The target was an HTH arsR-type domain-containing protein.

Target sequence: MNLPRPIPAELAELIAARLRVIGDPTRIRLLDVLRDGEQSVQQLTEALGTSQQNASKHLGVLHAAGIVSRRKEGTSAFYAVADKTVYELCEQVCGSLHAQFAELTALVEGAGPVTPARRAG

Starting binder sequence: PKYLEELLDDLKEAEAAGEIPPDDDDVQIIIILLEVLIEMIEEDDPDADAIFDFILDLMDDDLPEFRRRFRRIRRRYRRSR

Modelled complex:
Amino acid sequence: MNLPRPIPAELAELIAARLRVIGDPTRIRLLDVLRDGEQSVQQLTEALGTSQQNASKHLGVLHAAGIVSRRKEGTSAFYAVADKTVYELCEQVCGSLHAQFAELTALVEGAGPVTPARRAG
Amino acid sequence: PKYLEELLDDLKEAEAAGEIPPDDDDVQIIIILLEVLIEMIEEDDPDADAIFDFILDLMDDDLPEFRRRFRRIRRRYRRSR
Repeated sequence: MNLPRPIPAELAELIAARLRVIGDPTRIRLLDVLRDGEQSVQQLTEALGTSQQNASKHLGVLHAAGIVSRRKEGTSAFYAVADKTVYELCEQVCGSLHAQFAELTALVEGAGPVTPARRAG
Repeated sequence: PKYLEELLDDLKEAEAAGEIPPDDDDVQIIIILLEVLIEMIEEDDPDADAIFDFILDLMDDDLPEFRRRFRRIRRRYRRSR
């Protein structure tokens, strides 16, 4: 899929809104736990070490944006990722950060230990 | 504001009276999120509208009278923004 040039103003607003939803550390951590499959609110709060209030708020934001889905089984509610492209976005950002870190590390260390020591032959 | 607090109080009273299932995750989450939403509105939190929508979705099948009242409150909130 190609981004139009120029980007229409309405599309820019939609892209920015989506990035704002994803651009929260708690929501990224929630999505990370959900990679393992469906989780209840209690399971998510335990995994993140956060309050049920905070987790429920962030899940609500993700659900309203269509990024997670909610399923009820008996009296228990479970959440799952509905839009898996969020992981692709996070991986792209992570890769960019790793490239910047590797460049900075090489500059600071000036050919420091970037490879394991070789056996003396 | 006070309409959300009145709705919250009525929901808690209905739960205590056994008129709704107390062990339903949706009911407990709705109670929690109504308290959160009151604070979010006071703080002018930009995510309040998303939480309105989520609570309404949670109420869908189980709480028709509360859902009707909540929808009116959301309409008033959006009009005031």

All structures and changes in binding described here came from computation, and none was measured in the laboratory.

## Step 1: D23→G and F54→H

The binder mutations D23→G and F54→H were together predicted to weaken binding. F54, in the binder's third helix, had rested against the target's G60, H63, R70 and Y79. Histidine stayed against G60 and H63 and made hydrogen bonds to H63 and Y79, but gave up the packing with R70 and Y79. Loop position 23 only grazed target T75 as either aspartate or glycine. The new hydrogen bonds may have been poor compensation for the phenyl ring's broader coverage, although a more flexible loop could also have contributed. The starting design remained the incumbent, the best design so far.

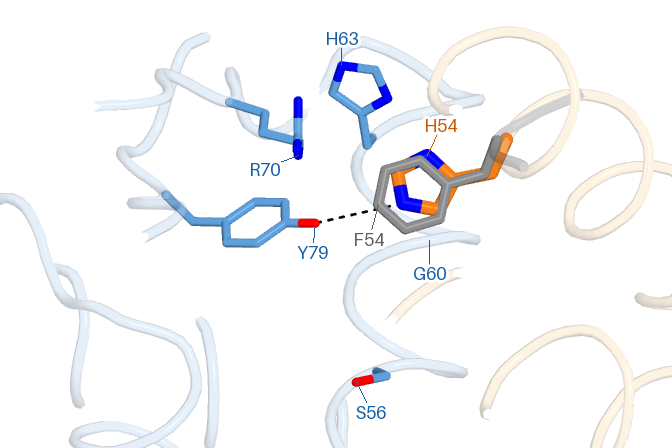
F54→H beside target G60, H63, R70 and Y79, with the old side chain in gray, the new one in orange and the target's residues in blue. These views use one predicted model apiece and draw its polar contacts as dashes; only those that persist from model to model count as bonds in the text.

## Step 2: D23→N and D26→M

With D23→N and D26→M, the modelled interface deteriorated sharply. D26, in the binder's second helix, had formed salt bridges with R70 and K72 on a target strand and had also packed against K72. Methionine, which has no charge to offer these basic residues, merely brushed R70 and T75. Binder N23 was as marginal a neighbour of T75 as the aspartate had been, so the lost charge pairing was the likelier cause. Neither mutation was kept.

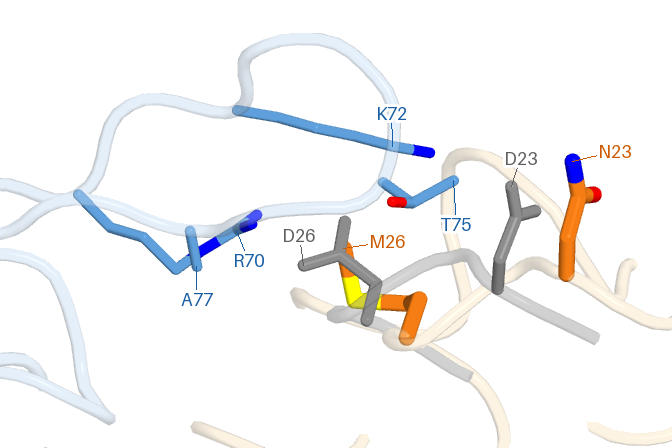
D26→M and D23→N, with target R70, K72, T75 and A77.

## Step 3: D26→E and E39→S

The design carrying D26→E and E39→S was expected to be a weaker binder and was set aside. Glutamate preserved the salt bridge to target R70 and the packing against K72, but the salt bridge to K72 disappeared. Position 39, further along the binder's second helix, had no lasting contact with the target before or after. The extra methylene at 26 may have put the carboxylate out of position to serve both basic residues, though this step could not exclude an effect of the serine.

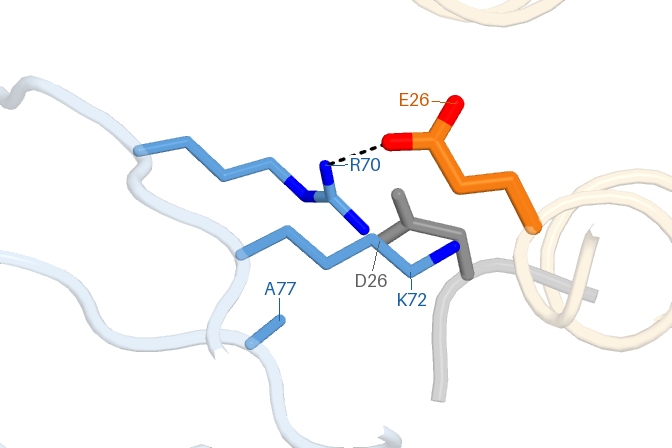
D26→E next to target R70, K72 and A77.

## Step 4: L33→F

On its own, L33→F was predicted to be very harmful. The leucine, in the middle of the binder's second helix, had sat against S56 on a target helix. With phenylalanine, the binder could no longer be placed reliably on the target, so there were no new contacts to interpret. A small residue such as serine lets helices approach closely, and a rigid aromatic ring was plausibly too bulky for that gap. The incumbent kept L33.

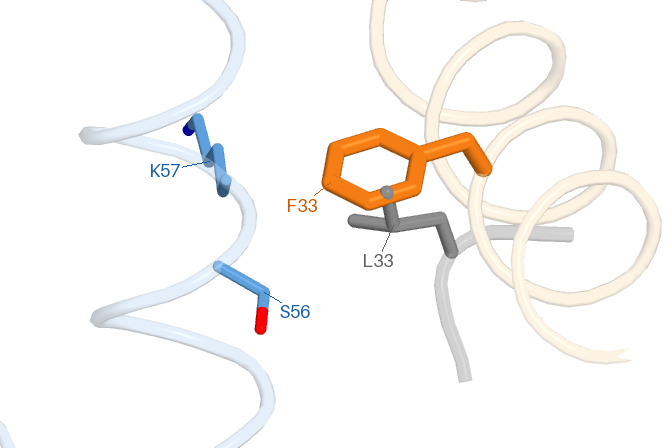
L33→F with target S56 and K57.

## Step 5: D26→T and D45→Q

Combining D26→T with D45→Q was predicted to diminish binding greatly. Both mutations removed an acid from a salt bridge: binder D26 had paired with target R70 and K72, and D45, in the loop between the binder's second and third helices, with target K57. The variant yielded no trustworthy arrangement of the complex. Neutralizing separate anchors on a basic surface could account for that, but the share of each was unknown, and both aspartates stayed.

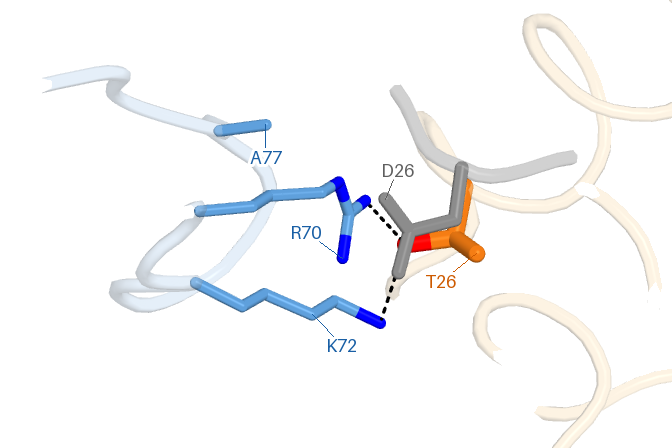
D26→T near target R70, K72 and A77.

## Step 6: A50→E

A much weaker binder was expected from A50→E. The alanine, in the binder's third helix, had lain just within reach of target G60, V61 and A64, and after the mutation the binding mode became uncertain. Such light contact need not mean that there is room to spare. Glutamate probably forced both bulk and charge against a nonpolar patch, where it would shed water with little in return. The mutation was dropped.

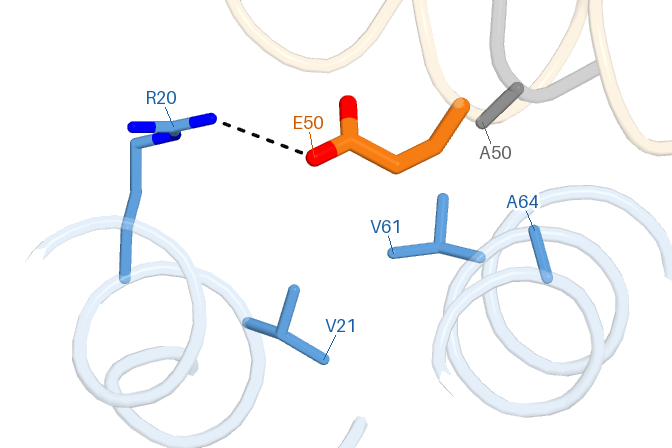
A50→E with target R20, V21, V61 and A64.

## Step 7: V36→F

The modelled interface deteriorated severely with V36→F. V36, a turn beyond L33 on the binder's second helix, had nestled against target Q53 and K57. The phenylalanine variant had no dependable docking geometry, so the cause could only be inferred. As at position 33, a ring seemed too large for a face that suited a smaller aliphatic side chain. Valine was retained.

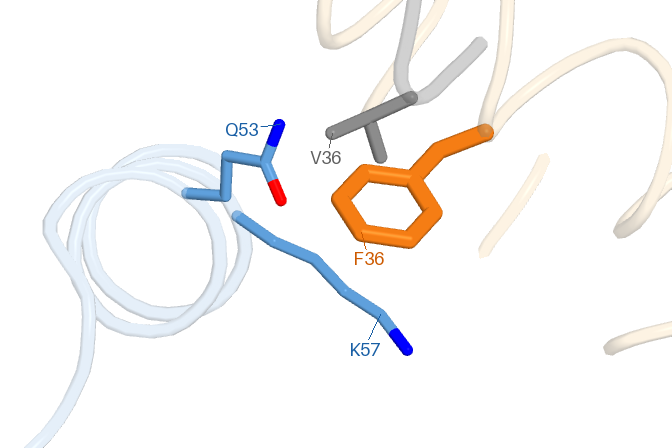
V36→F beside target Q53 and K57.

## Step 8: D45→A and F54→W

D45→A together with F54→W was predicted to weaken binding substantially. Alanine could not maintain the binder loop's salt bridge to target K57, and tryptophan put a larger ring where F54 had fitted among target G60, H63, R70 and Y79. Where the altered binder would sit was unresolved. Crowding, lost charge or both might have been responsible, and the incumbent stood.

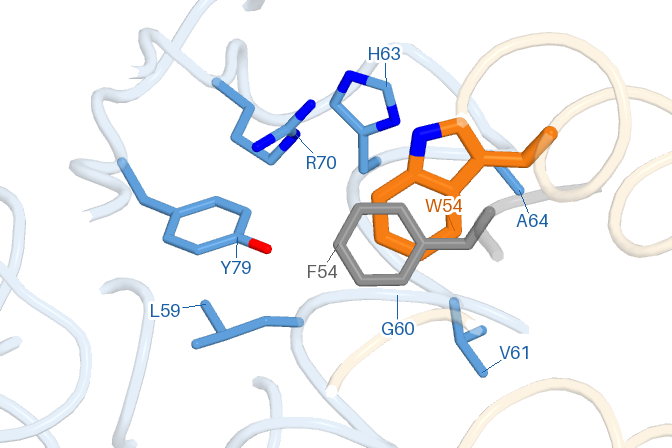
F54→W among target residues including G60, H63, A64, R70 and Y79.

## Step 9: D26→S

The single mutation D26→S was predicted to be harmful. Serine managed a hydrogen bond to target K72, but the salt bridges to R70 and K72 were gone. The neighbouring binder residue D25 also lost its main-chain hydrogen bond with the backbone of target T75. Because nothing else was mutated, this step isolated the value of D26, and it suggested that the aspartate helped hold the start of the second helix against the target loop. Serine was not carried forward.

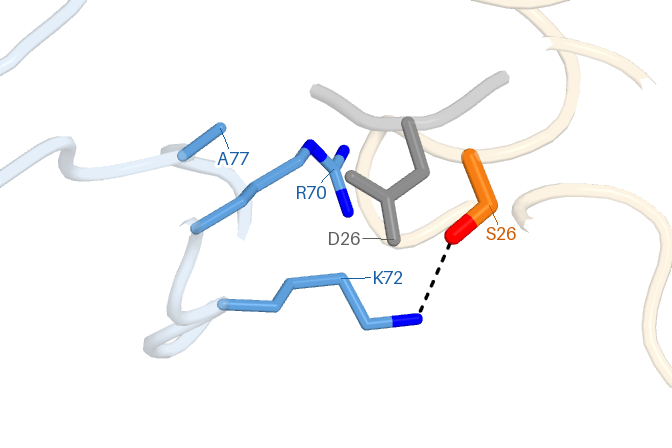
D26→S with target R70, K72 and A77.

## Step 10: D26→W and M40→W

Introducing D26→W and M40→W gave what was expected to be a far weaker binder. The first mutation removed the acid facing target R70 and K72, and the second replaced a flexible methionine that had leaned on target K57. No convincing placement of the binder emerged. Lost salt bridges and added bulk at opposite ends of the second helix were both reasonable suspects. The starting design was still the incumbent.

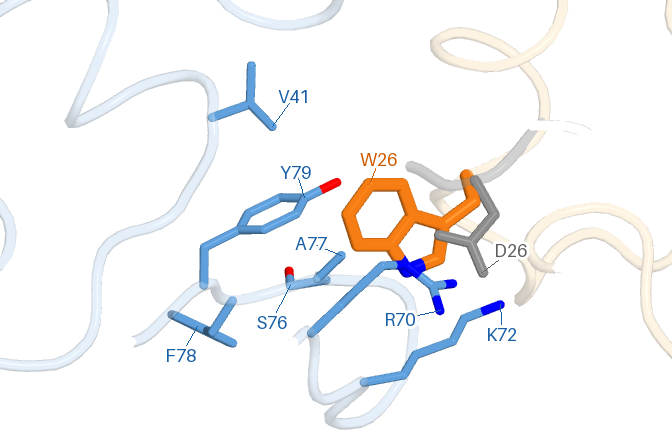
D26→W, with the variant laid onto the earlier design's pose, near target residues including V41, R70, K72 and Y79.

## Step 11: K2→P

K2→P was predicted to be helpful, and the variant became the incumbent. Position 2, at the beginning of the binder's first helix, made no persistent contact with the target as either lysine or proline, so the contacts did not explain the gain. Proline is often comfortable in the first turn of a helix, and removing a positive charge might favor a basic partner, but both ideas were conjecture.

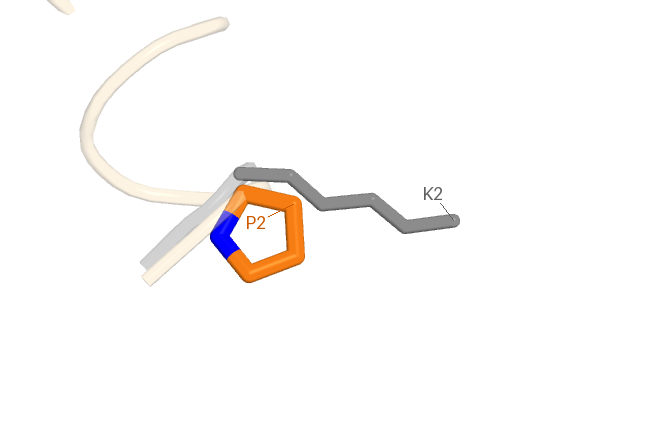
K2→P in the binder, with no target residue close enough to be drawn.

## Step 12: L33→N

Made on the new incumbent, L33→N was predicted to diminish binding. Asparagine exchanged the leucine's packing against target S56 for a hydrogen bond to the same residue. Elsewhere, binder V36 lost its packing against target Q53, and binder F54 against target R70. Taken with the phenylalanine result, this suggested that position 33 needed a nonpolar side chain of moderate size to seat the surrounding interface. Leucine stayed.

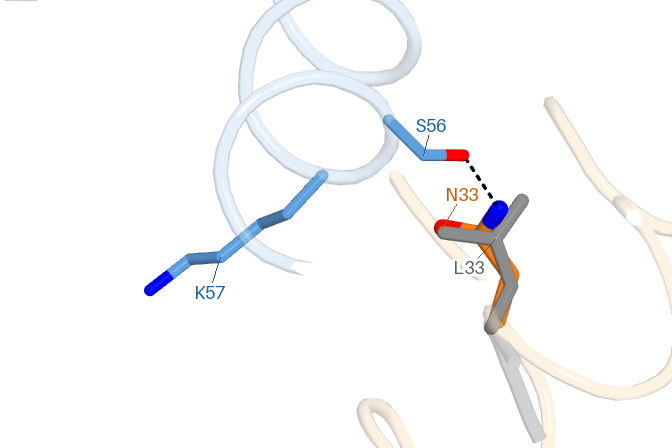
L33→N next to target S56 and K57.

## Step 13: D47→E

The modelled interface improved with D47→E. The aspartate, near the start of the binder's third helix, had packed against target V61. Glutamate kept that contact and added a salt bridge to target R27. Since the charge was unchanged, the benefit most likely came from reach, with the extra methylene bringing the carboxylate within range of the arginine. E47 joined P2 in the incumbent.

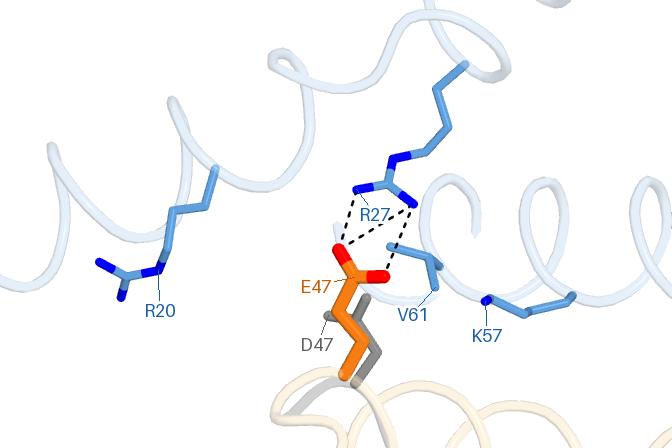
D47→E with target R20, R27, K57 and V61.

## Step 14: D25→T and E47→Y

The pair D25→T and E47→Y was predicted to be highly harmful. Binder D25 had packed against target T75 and S76 and shared a backbone hydrogen bond with T75, whereas threonine only skimmed K72 and T75. Tyrosine at 47 abandoned target R27 and V61, lying instead against A17, R18, V21 and A65 and hydrogen bonding to R18.

The whole binder shifted as well. Its I32 lost target Q52 and gained K57, its L33 moved from S56 to G60, its M40 left K57, and its P46 met target L14. The new contacts apparently did not make up for the original register, although neither mutation could be blamed alone. Both were discarded.

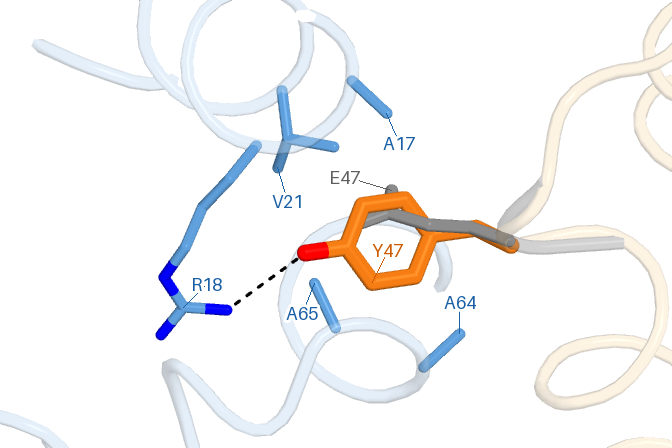
E47→Y, with the old binder laid onto the new pose, beside target A17, R18, V21, A64 and A65.

## Step 15: L58→I

L58→I was predicted to be harmless, leaving binding about where it had been. In the binder's third helix, isoleucine lay against target R70 just as leucine had. The two side chains are equal in size, and the contact seemed indifferent to where they branched. With no clear gain, the incumbent kept L58.

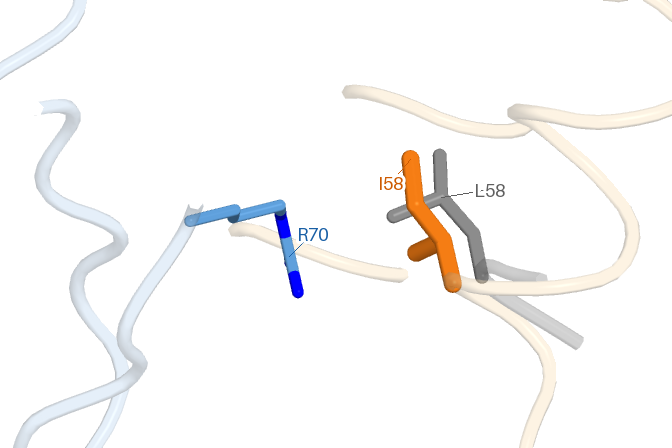
L58→I beside target R70.

## Step 16: I29→E and L58→I

I29→E combined with L58→I was predicted to strengthen binding, and both mutations were adopted. I29, in the binder's second helix, had made only glancing contact with target Q52. Glutamate packed against target S56 and Y79, hydrogen bonded to both, and formed a salt bridge with R70. Binder D25 also recovered a hydrogen bond to the backbone of target A77, which had been present at the start but had since lapsed.

I58 still lay against R70. Because that mutation had made little difference alone, the gain was most reasonably assigned to E29, which appeared to satisfy polar groups that isoleucine could not.

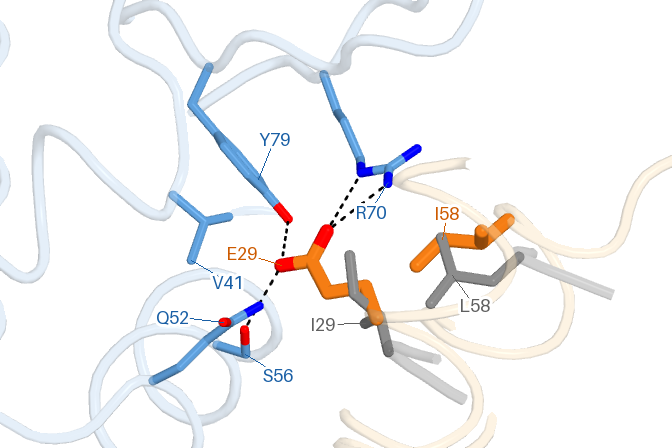
I29→E and L58→I with target V41, Q52, S56, R70 and Y79.

## The final design

The best design overall carried K2→P, I29→E, D47→E and L58→I. It was expected to be a much stronger binder than the starting design, and its interface was modelled with confidence.

Final sequence: PPYLEELLDDLKEAEAAGEIPPDDDDVQEIIILLEVLIEMIEEDDPEADAIFDFILDIMDDDLPEFRRRFRRIRRRYRRSR

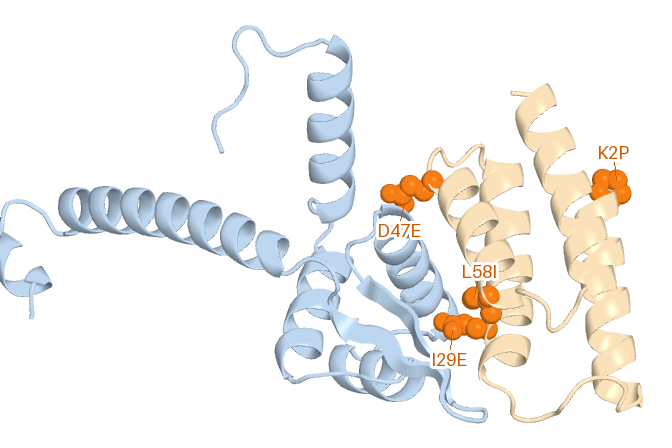
The whole final complex, with the target in pale blue, the binder in pale orange and the side chains that differ from the start as orange spheres.

## What this target wanted from a binder

The predictions favored acidic side chains of suitable length opposite the target's basic residues. Binder D26 paired with target R70 and K72, and every variant that replaced it fared worse, though only serine was tried alone. Glutamate was favored at binder position 29, facing target S56, R70 and Y79, and at 47, where it reached target R27. Binder D24 and D45 added salt bridges to target K72 and K57 respectively, while binder D25 held the target's T75 to A77 segment.

Between these polar anchors, the predictions favored closely fitting nonpolar side chains: binder L33 against target S56, V36 against Q53 and K57, a small alanine at 50 beside V61, and F54 across G60, H63, R70 and Y79. Binder position 58 accepted either leucine or isoleucine. Binder I32, M40, I51 and D57 also packed on the target, but their preferences were never tested individually.

The predictions disfavored phenylalanine at binder positions 33 and 36, glutamate at 50, and trading the packing at 33 for a hydrogen bond. Replacements at 25, 40, 45 and 54, and tyrosine at 47, also appeared in poorer designs, though always alongside another mutation. Overall, they favored leaving the snug nonpolar centre intact and placing carboxylates where the target offered a basic partner within reach.